Tuning a nanobody against a KANL3/Tex30 hydrolase-like protein

The starting design is a 124-residue nanobody that sits across a helix and a neighbouring strand of its target, a KANL3/Tex30 alpha/beta hydrolase-like domain-containing protein from unclassified Chloroflexota. All structures and outcomes here are computed predictions, and none has been measured in the lab.

The target, which may be one domain of the full protein: MVGGHSYGGRVASLSAAGAGTNAHGPGRAYAGLVCLSYPLHRPGAPETAVARTAHWPGIACPALLLSGTSDPFARIELLEGAMPLLPGGRLVTYPRLGHTLKPVMADALDRVAAFLAELDAAGMT

The starting nanobody: QVQLQESGGGLVQAGGSLRLSCAASEHTSSIAAFGWFRQAPGKEREFVAAINWSSGITYYADSVKGRFTISRDNAKRTQYLQMSSLKPEDTAVYYCAAMIRRRRRDYYETEQYWGQGTQVTVSS

A model of the two together, with the target as the first chain:
């Protein structure tokens, strides 16, 4: 299980893509990936989303992304449009929230807990 | 329930071209994106291409970049994959995928839907 908020979530996603190759070395497939407020692109530079998702097709584990619809690091239409790159991906978005999910953290953690329970029931953990 | 209808597969010689299409059957305005995946026998399903529905931004796997082009027709709720310079290694079942946004009480959730697949066979 790997994950994080913002940059930490992006780093976790790169690790999950590397583990999915299973080439040589200790790579262990993760049971799942959780990213809160994935920094899809730089504010004002939506084209940077292509580079920041280039590794997504290599992520073999189930993934849950949670984001605000007003996040300047992840324009909602671009984030939704990039989800096909993530074959096991699910996306939850919260209206009118920016880069932090603090106002909805209780609900977001409930969604994360449900996701983890699904992974456990499937024998992934 | 969203249903996806692929068409355009078939047998073609190496160097040839095919155009795949995939239409969404429901009238919802909730399509966030379309994509294509493929799976050859005995191999894992691999990403091919994706297109953002509203902006038209595209993504391609390195193995098809420069040879395949994904596009969409908003009025027909249809996506297309133009495949050119086909190689025997492109032989696979090609699956249409759609990301559908759904409203929940206080959040939105995307769901991924898959077509039944269409066979593409590239002979040498």
């Amino acid at each position: 299980m790997v994950g994080g908020h913002s940059y930490g979530g992006r780093v976790a996603s790169l690790s999950a893509a590397g583990a999915g190759t299973n080439a040589h070395g200790p790579g262990r497939a993760y049971a799942g990936l959780v990213c809160l407020s994935y920094p899809l692109h730089r504010p004002g530079a939506p084209e940077t989303a292509v580079a920041r998702t280039a590794h997504w097709p290599g992520i073999a584990c189930p993934a849950l992304l949670l984001s605000g619809t007003s996040d300047p690091f992840a324009r909602i239409e671009l984030l939704e449009g990039a989800m096909p790159l993530l074959p096991g991906g699910r996306l939850v978005t919260y209206p009118r929230l920016g880069h932090t999910l603090k106002p909805v953290m209780a609900d977001a953690l409930d969604r994360v807990a449900a996701f983890l329970a699904e992974l456990d029931a499937a024998g992934m953990t | 329930q969203v249903q996806l209808q692929e068409s355009g597969g078939g047998l073609v010689q190496a160097g040839g071209s095919l155009r795949l299409s995939c239409a969404a059957s429901e009238h919802t305005s909730s399509i966030a994106a379309f994509g294509w995946f493929r799976q050859a026998p005995g191999k894992e399903r691999e990403f091919v291409a994706a297109i953002n529905w509203s902006s038209g931004i595209t993504y391609y796997a390195d193995s098809v970049k420069g040879r395949f082009t994904i596009s969409r027709d908003n009025a027909k709720r249809t996506q297309y994959l133009q495949m050119s310079s086909l190689k025997p290694e492109d032989t696979a079942v090609y699956y249409c995928a759609a990301m559908i946004r759904r409203r929940r009480r206080d959040y939105y959730e995307t769901e991924q839907y898959w077509g039944q697949g269409t066979q593409v066979t590239v002979s040498s």

Numbering runs sequentially along each chain, without an antibody scheme. The binder's Ala33, Phe37, Ala50 and Met99 gather around target Pro84, while its Phe47 and Tyr59 cover target Leu85. Binder Asn52 hydrogen bonds to the backbone of target Glu77, and binder Arg101 forms a salt bridge with target Glu80. Further along CDR3, Tyr108 and Thr110 pair backbone to backbone with the target strand at Thr93 and Leu91. Every replacement is made in the binder, on the best design so far, which I call the current lead.

Trial 1 puts serine in place of Tyr108 and arginine in place of Glu111. Besides its backbone bond, the tyrosine rests on target Pro95, while the glutamate has no steady partner. The predicted interaction gains strength over the starting design, and both replacements are carried forward. Ser108 keeps the backbone bond but gives up Pro95. The new arginine forms a salt bridge with target Glu118 and lies against target Arg90 despite their like charges. The salt bridge may help, though this trial cannot separate the replacements.

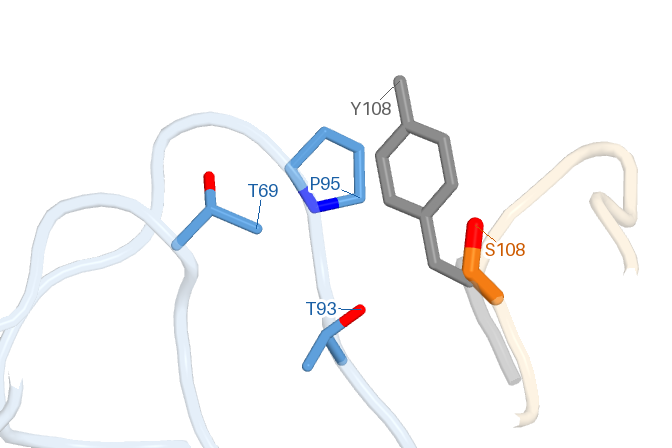
Serine (orange) in place of Tyr108 (gray), with target Thr69, Thr93 and Pro95 in blue. Only one of the repeated predictions is pictured each time, with dashes for its possible hydrogen bonds; the text follows the consensus of the predictions, so the two can differ.

Trial 2 puts leucine in place of Ser108, whose backbone bonds to target Thr93. Adding it should make binding about the same, by the prediction, so serine stays. Leucine makes that same bond and nothing new, which suggests the main chain does the work here.

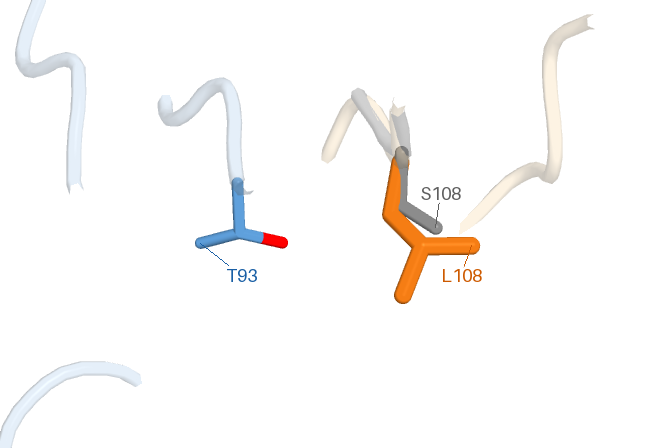
Leucine in place of Ser108, with target Thr93.

Trial 3 puts alanine in place of Met99 and glycine in place of Asp106. The methionine lies against target Met83 and Pro84, and the aspartate only grazes target Tyr94 and Pro95. The computed verdict is probably a better binder, and it becomes the current lead. Ala99 keeps Pro84, and Gly106 stays peripheral. Nearby, binder Gln112 gains a hydrogen bond to the backbone of target Met83, while Ala33 and Arg101 settle against target Gly81 and Glu80, respectively. A smaller residue at 99 may let the helix seat better, or glycine may relax the loop.

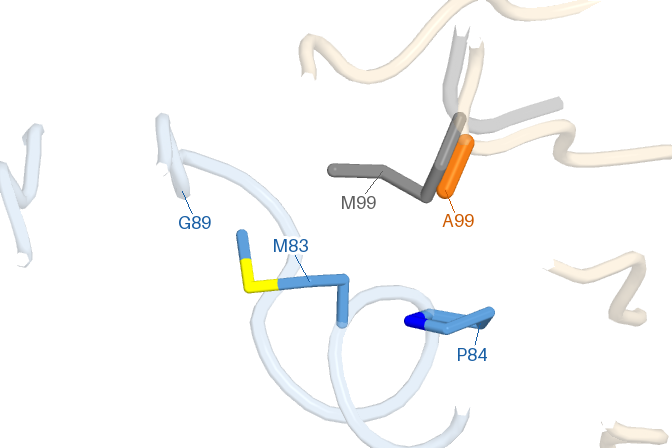
Alanine in place of Met99, with target Met83, Pro84 and Gly89.

Trial 4 puts leucine in place of Ala33 and lysine in place of binder Arg111. The alanine touches target Gly81 and Pro84, and the arginine leans on target Arg90. Basically, the pair pushes predicted binding sharply downward, and it is dropped. Lys111 still reaches Arg90, but Leu33 loses Pro84. Binder Asn52 also lets go of target Glu77 and Gly81, and Phe37 leaves target Pro87. My guess is that leucine props the surfaces apart, although lysine could share the blame.

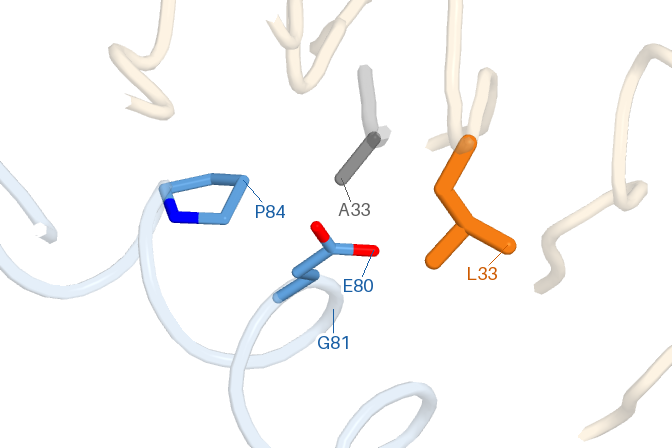
Leucine in place of Ala33, with target Glu80, Gly81 and Pro84.

Trial 5 puts tyrosine back in place of Ser108, which holds target Thr93 through its backbone. Introduce it and you get no real shift in predicted binding, so the current lead stands. The ring recovers target Pro95 without apparent benefit. That points to position 111 as the likelier source of the gain in trial 1, though the background has changed since then.

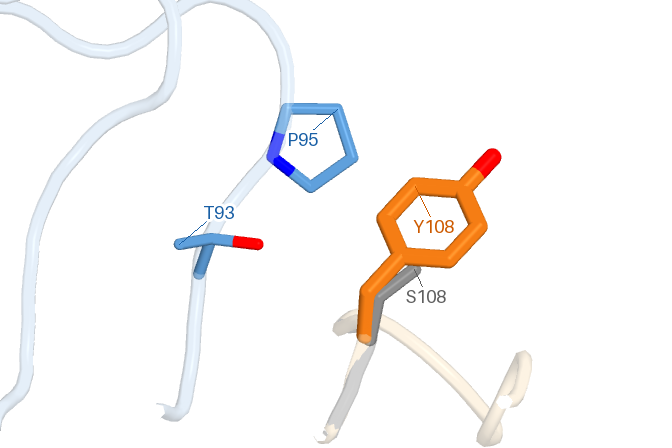
Tyrosine in place of Ser108, with target Thr93 and Pro95.

Trial 6 puts glutamine in place of Thr110, which both touches target Leu91 and pairs with its backbone. As for the outcome, this variant is predicted to bind more loosely, and threonine stays. Glutamine keeps those contacts, reaches target Glu80 and Met83, and even hydrogen bonds to the Glu80 backbone. The contacts therefore don't explain the loss. Confining a long, polar side chain here may cost more than it returns.

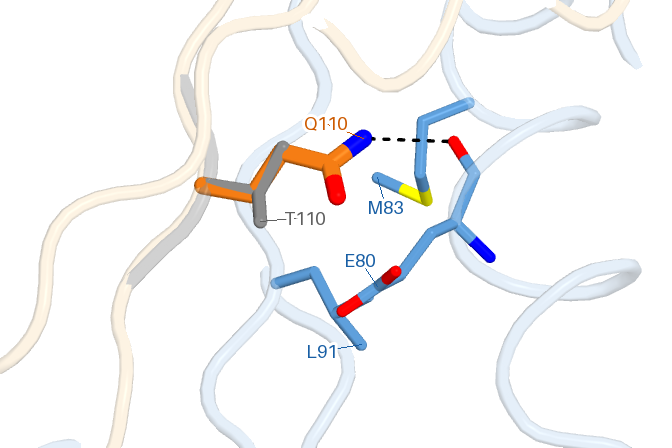
Glutamine in place of Thr110, with target Glu80, Met83 and Leu91.

Trial 7 puts glycine in place of Ser108 and asparagine in place of binder Arg111, which contact target Thr93 and Arg90, respectively. The modelled interaction keeps roughly the strength of the current lead, and neither replacement is taken up. Glycine preserves the backbone bond, and asparagine touches Arg90 without the like charge. Binder Thr110 picks up target Met83, while Glu109 stops resting on Arg90. Arginine seems dispensable, and its bridge to target Glu118 is already absent from the current lead, so removing Glu111 may be what mattered earlier.

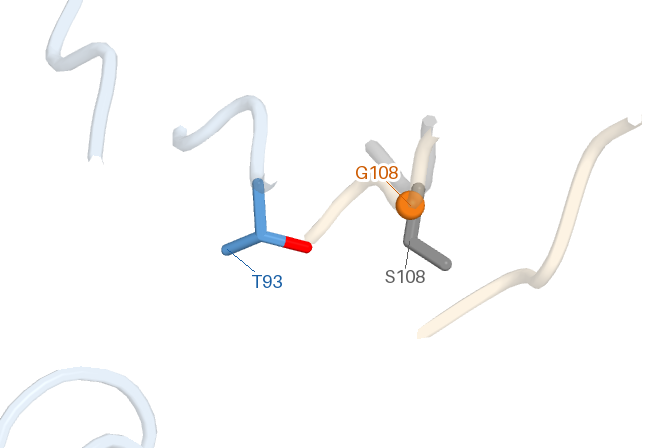
Glycine in place of Ser108, with target Thr93.

Trial 8 puts glycine in place of Ser54, a CDR2 residue that just brushes target Glu77. This is expected to make binding no different, and serine stays. Glycine has no steady target contact, consistent with a rim position that has little to lose.

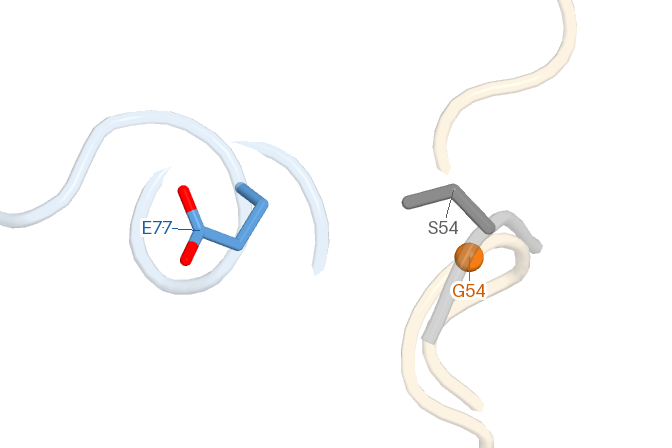
Glycine in place of Ser54, with target Glu77.

Trial 9 puts alanine in place of Tyr107 and glutamine in place of Ser108. The tyrosine lies across the target's Val92, Tyr94 and Arg111 and hydrogen bonds to that arginine, while the serine pairs with target Thr93. The prediction reads as probably a worse binder, so both are discarded. Ala107 retains only Tyr94. Gln108 keeps the backbone bond and adds a hydrogen bond to target Glu80. Binder Arg105 gains a backbone hydrogen bond with target Arg111, which also brings like charges together. Since position 108 has been tolerant, the missing aromatic ring is the likelier cause.

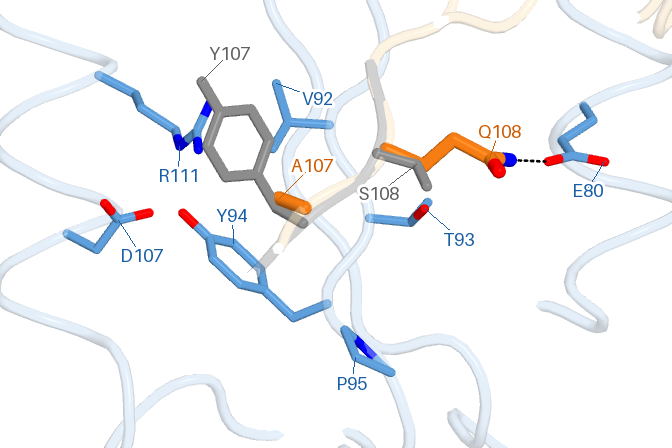
Alanine in place of Tyr107 and glutamine in place of Ser108, with target residues including Glu80, Val92, Thr93, Tyr94 and Arg111.

Trial 10 puts phenylalanine in place of Ala33, the CDR1 residue against target Gly81 and Pro84. It drives predicted binding far downward, and alanine stays. The ring touches both residues, but binder Phe37, Phe47 and Ala50 come away from target Pro87, Pro57 and Pro84, respectively. New hydrogen bonds from binder Gln112 to the target backbone at Pro87 and Gly89 do not compensate. Together with trial 4, this suggests that bulk at 33 spoils the surrounding fit.

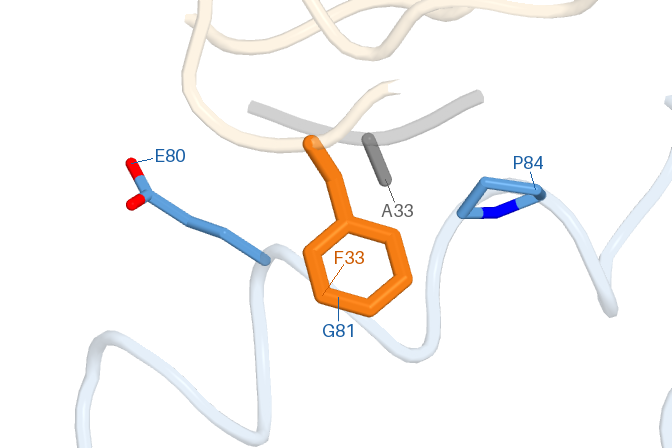
Phenylalanine in place of Ala33, with target Glu80, Gly81 and Pro84.

Trial 11 puts glycine in place of Arg101 and asparagine in place of binder Arg111. The former lies along target Glu80 in a salt bridge, and the latter rests on target Arg90. What you get is a decline in predicted binding, and the pair is dropped. Gly101 has no steady contact, and Asn111 hardly reaches Arg90. Binder Ala50 and Glu109 also lose their packing against target Pro84 and Arg90. Asparagine was tolerated in trial 7, so I suspect the loss of Arg101 and its charge pairing.

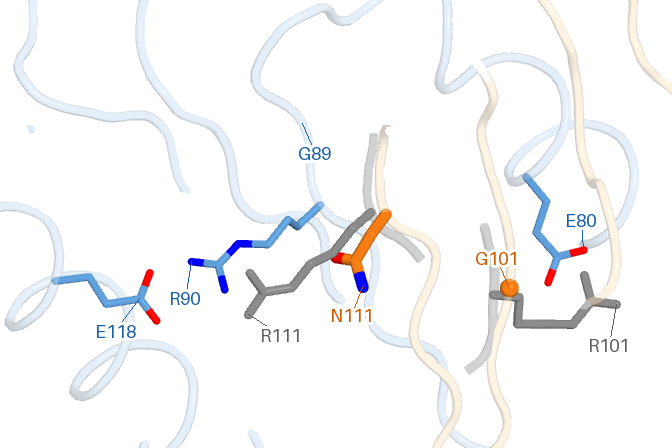
Glycine in place of Arg101 and asparagine in place of binder Arg111, with target Glu80, Gly89, Arg90 and Glu118.

Trial 12 puts lysine in place of Asn52 and tyrosine in place of Gln112. The asparagine bonds to the backbone of target Glu77 and touches Gly81. The glutamine touches target Met83 and bonds to the backbones of Met83 and Leu86. This variant is predicted to hold the target more loosely and is not kept. Lys52 forms a salt bridge with target Glu80, and Tyr112 covers Met83 and Pro84, but the whole binder shifts. It gains contacts with target Val92 and Glu118 while its Ala32 and Ala33 leave the helix. That loss of fit may outweigh the gains, and either replacement could cause it.

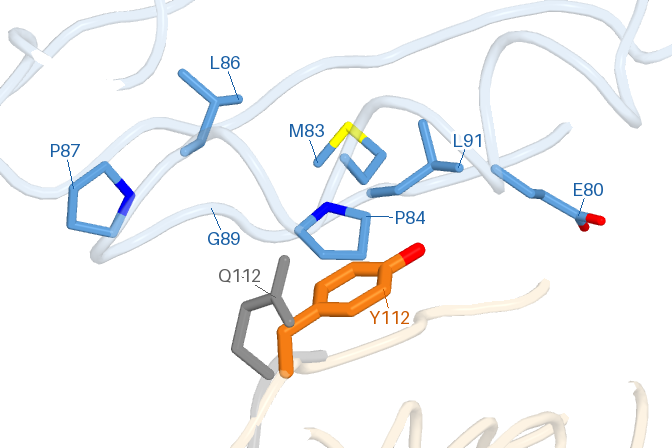
Tyrosine in place of Gln112, with target residues including Met83, Pro84, Leu86 and Pro87.

Trial 13 puts leucine in place of Gln112, the hydrogen-bonding partner of target Met83 and Leu86. The predicted interaction gains strength, and this variant becomes the current lead. Leucine gives up those bonds and nestles against target Pro84 and Pro87. Proline rings offer a nonpolar surface, and leucine can plausibly cover it without the cost of stripping water from an amide. The tyrosine in trial 12 is bulkier and came with another replacement, so it doesn't contradict this.

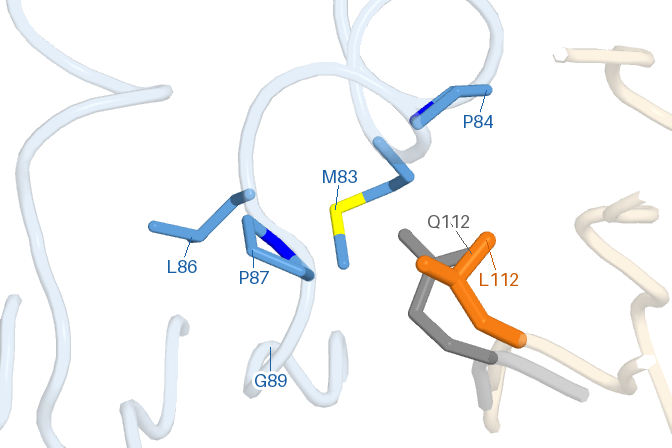
Leucine in place of Gln112, with target Met83, Pro84, Leu86, Pro87 and Gly89.

Trial 14 puts leucine in place of Phe34 and isoleucine in place of Thr110. The phenylalanine only skims target Pro84, and the threonine pairs with and touches target Leu91. Adding both should leave predicted binding about where it is, so neither is kept. Leu34 stays marginal. Ile110 holds Leu91 and adds target Glu80 and Met83, while binder Glu109 loses a salt bridge with target Arg90. Isoleucine reaches the same residues as glutamine in trial 6, and may be better tolerated because it is nonpolar and branches as threonine does.

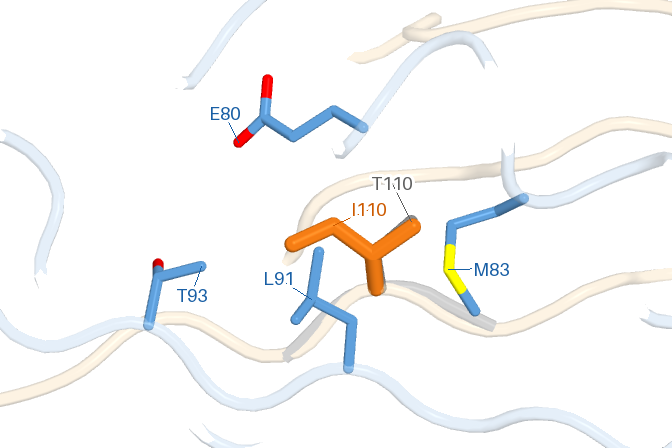
Isoleucine in place of Thr110, with target Glu80, Met83, Leu91 and Thr93.

Trial 15 puts glutamine in place of Ala99 and aspartate in place of Ser108, which contact target Pro84 and Thr93, respectively. The computed verdict is probably a much worse binder, and the pair is discarded. Asp108 keeps the backbone bond, while Gln99 trades Pro84 for target Met83. Binder Arg101 and Thr110 lose their packing against target Glu80 and Leu91, though Ile57 and Tyr59 pick up target Leu78 and Ala82. Crowding at 99 would agree with trial 3, but the new charge at 108 could also contribute.

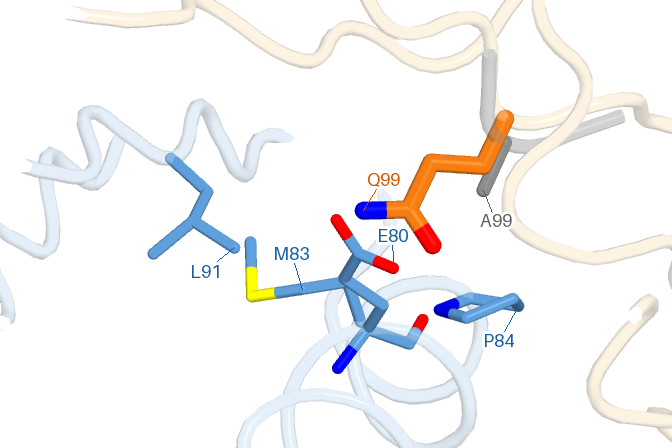
Glutamine in place of Ala99, with target Glu80, Met83, Pro84 and Leu91.

The best design overall comes from trial 13 and carries Ala99, Gly106, Ser108, Arg111 and Leu112. It is predicted to bind far better than the starting design, and its interface is modelled with confidence.

Its sequence: QVQLQESGGGLVQAGGSLRLSCAASEHTSSIAAFGWFRQAPGKEREFVAAINWSSGITYYADSVKGRFTISRDNAKRTQYLQMSSLKPEDTAVYYCAAAIRRRRRGYSETRLYWGQGTQVTVSS

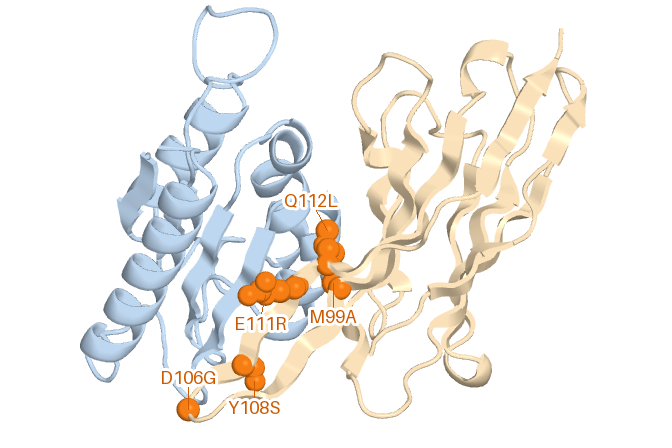
The whole final complex, with the target pale blue, the binder pale orange and the side chains that differ from the start as orange spheres.

For this target, the predictions favor a close, mostly nonpolar fit around its Pro84, Leu85 and Pro87. On the binder, that means small side chains at 33 and probably 99, with leucine at 112, alongside the unchanged Phe37, Phe47, Ala50 and Tyr59. They also favor keeping Arg101 opposite target Glu80, Tyr107 over target Val92 and Tyr94, and Asn52 beside target Glu77, though that evidence comes from paired replacements. Binder positions 108 and 110 hold the target strand through their backbones, with 108 accepting varied side chains and 110 doing best with threonine or isoleucine. Binder position 111 takes arginine or asparagine and seems better without glutamate. The things to avoid are bulk at 33, glutamine at 110 and probably long side chains at 99. An extra hydrogen bond or salt bridge is no guarantee of better predicted binding, especially when the close fit against the helix is lost.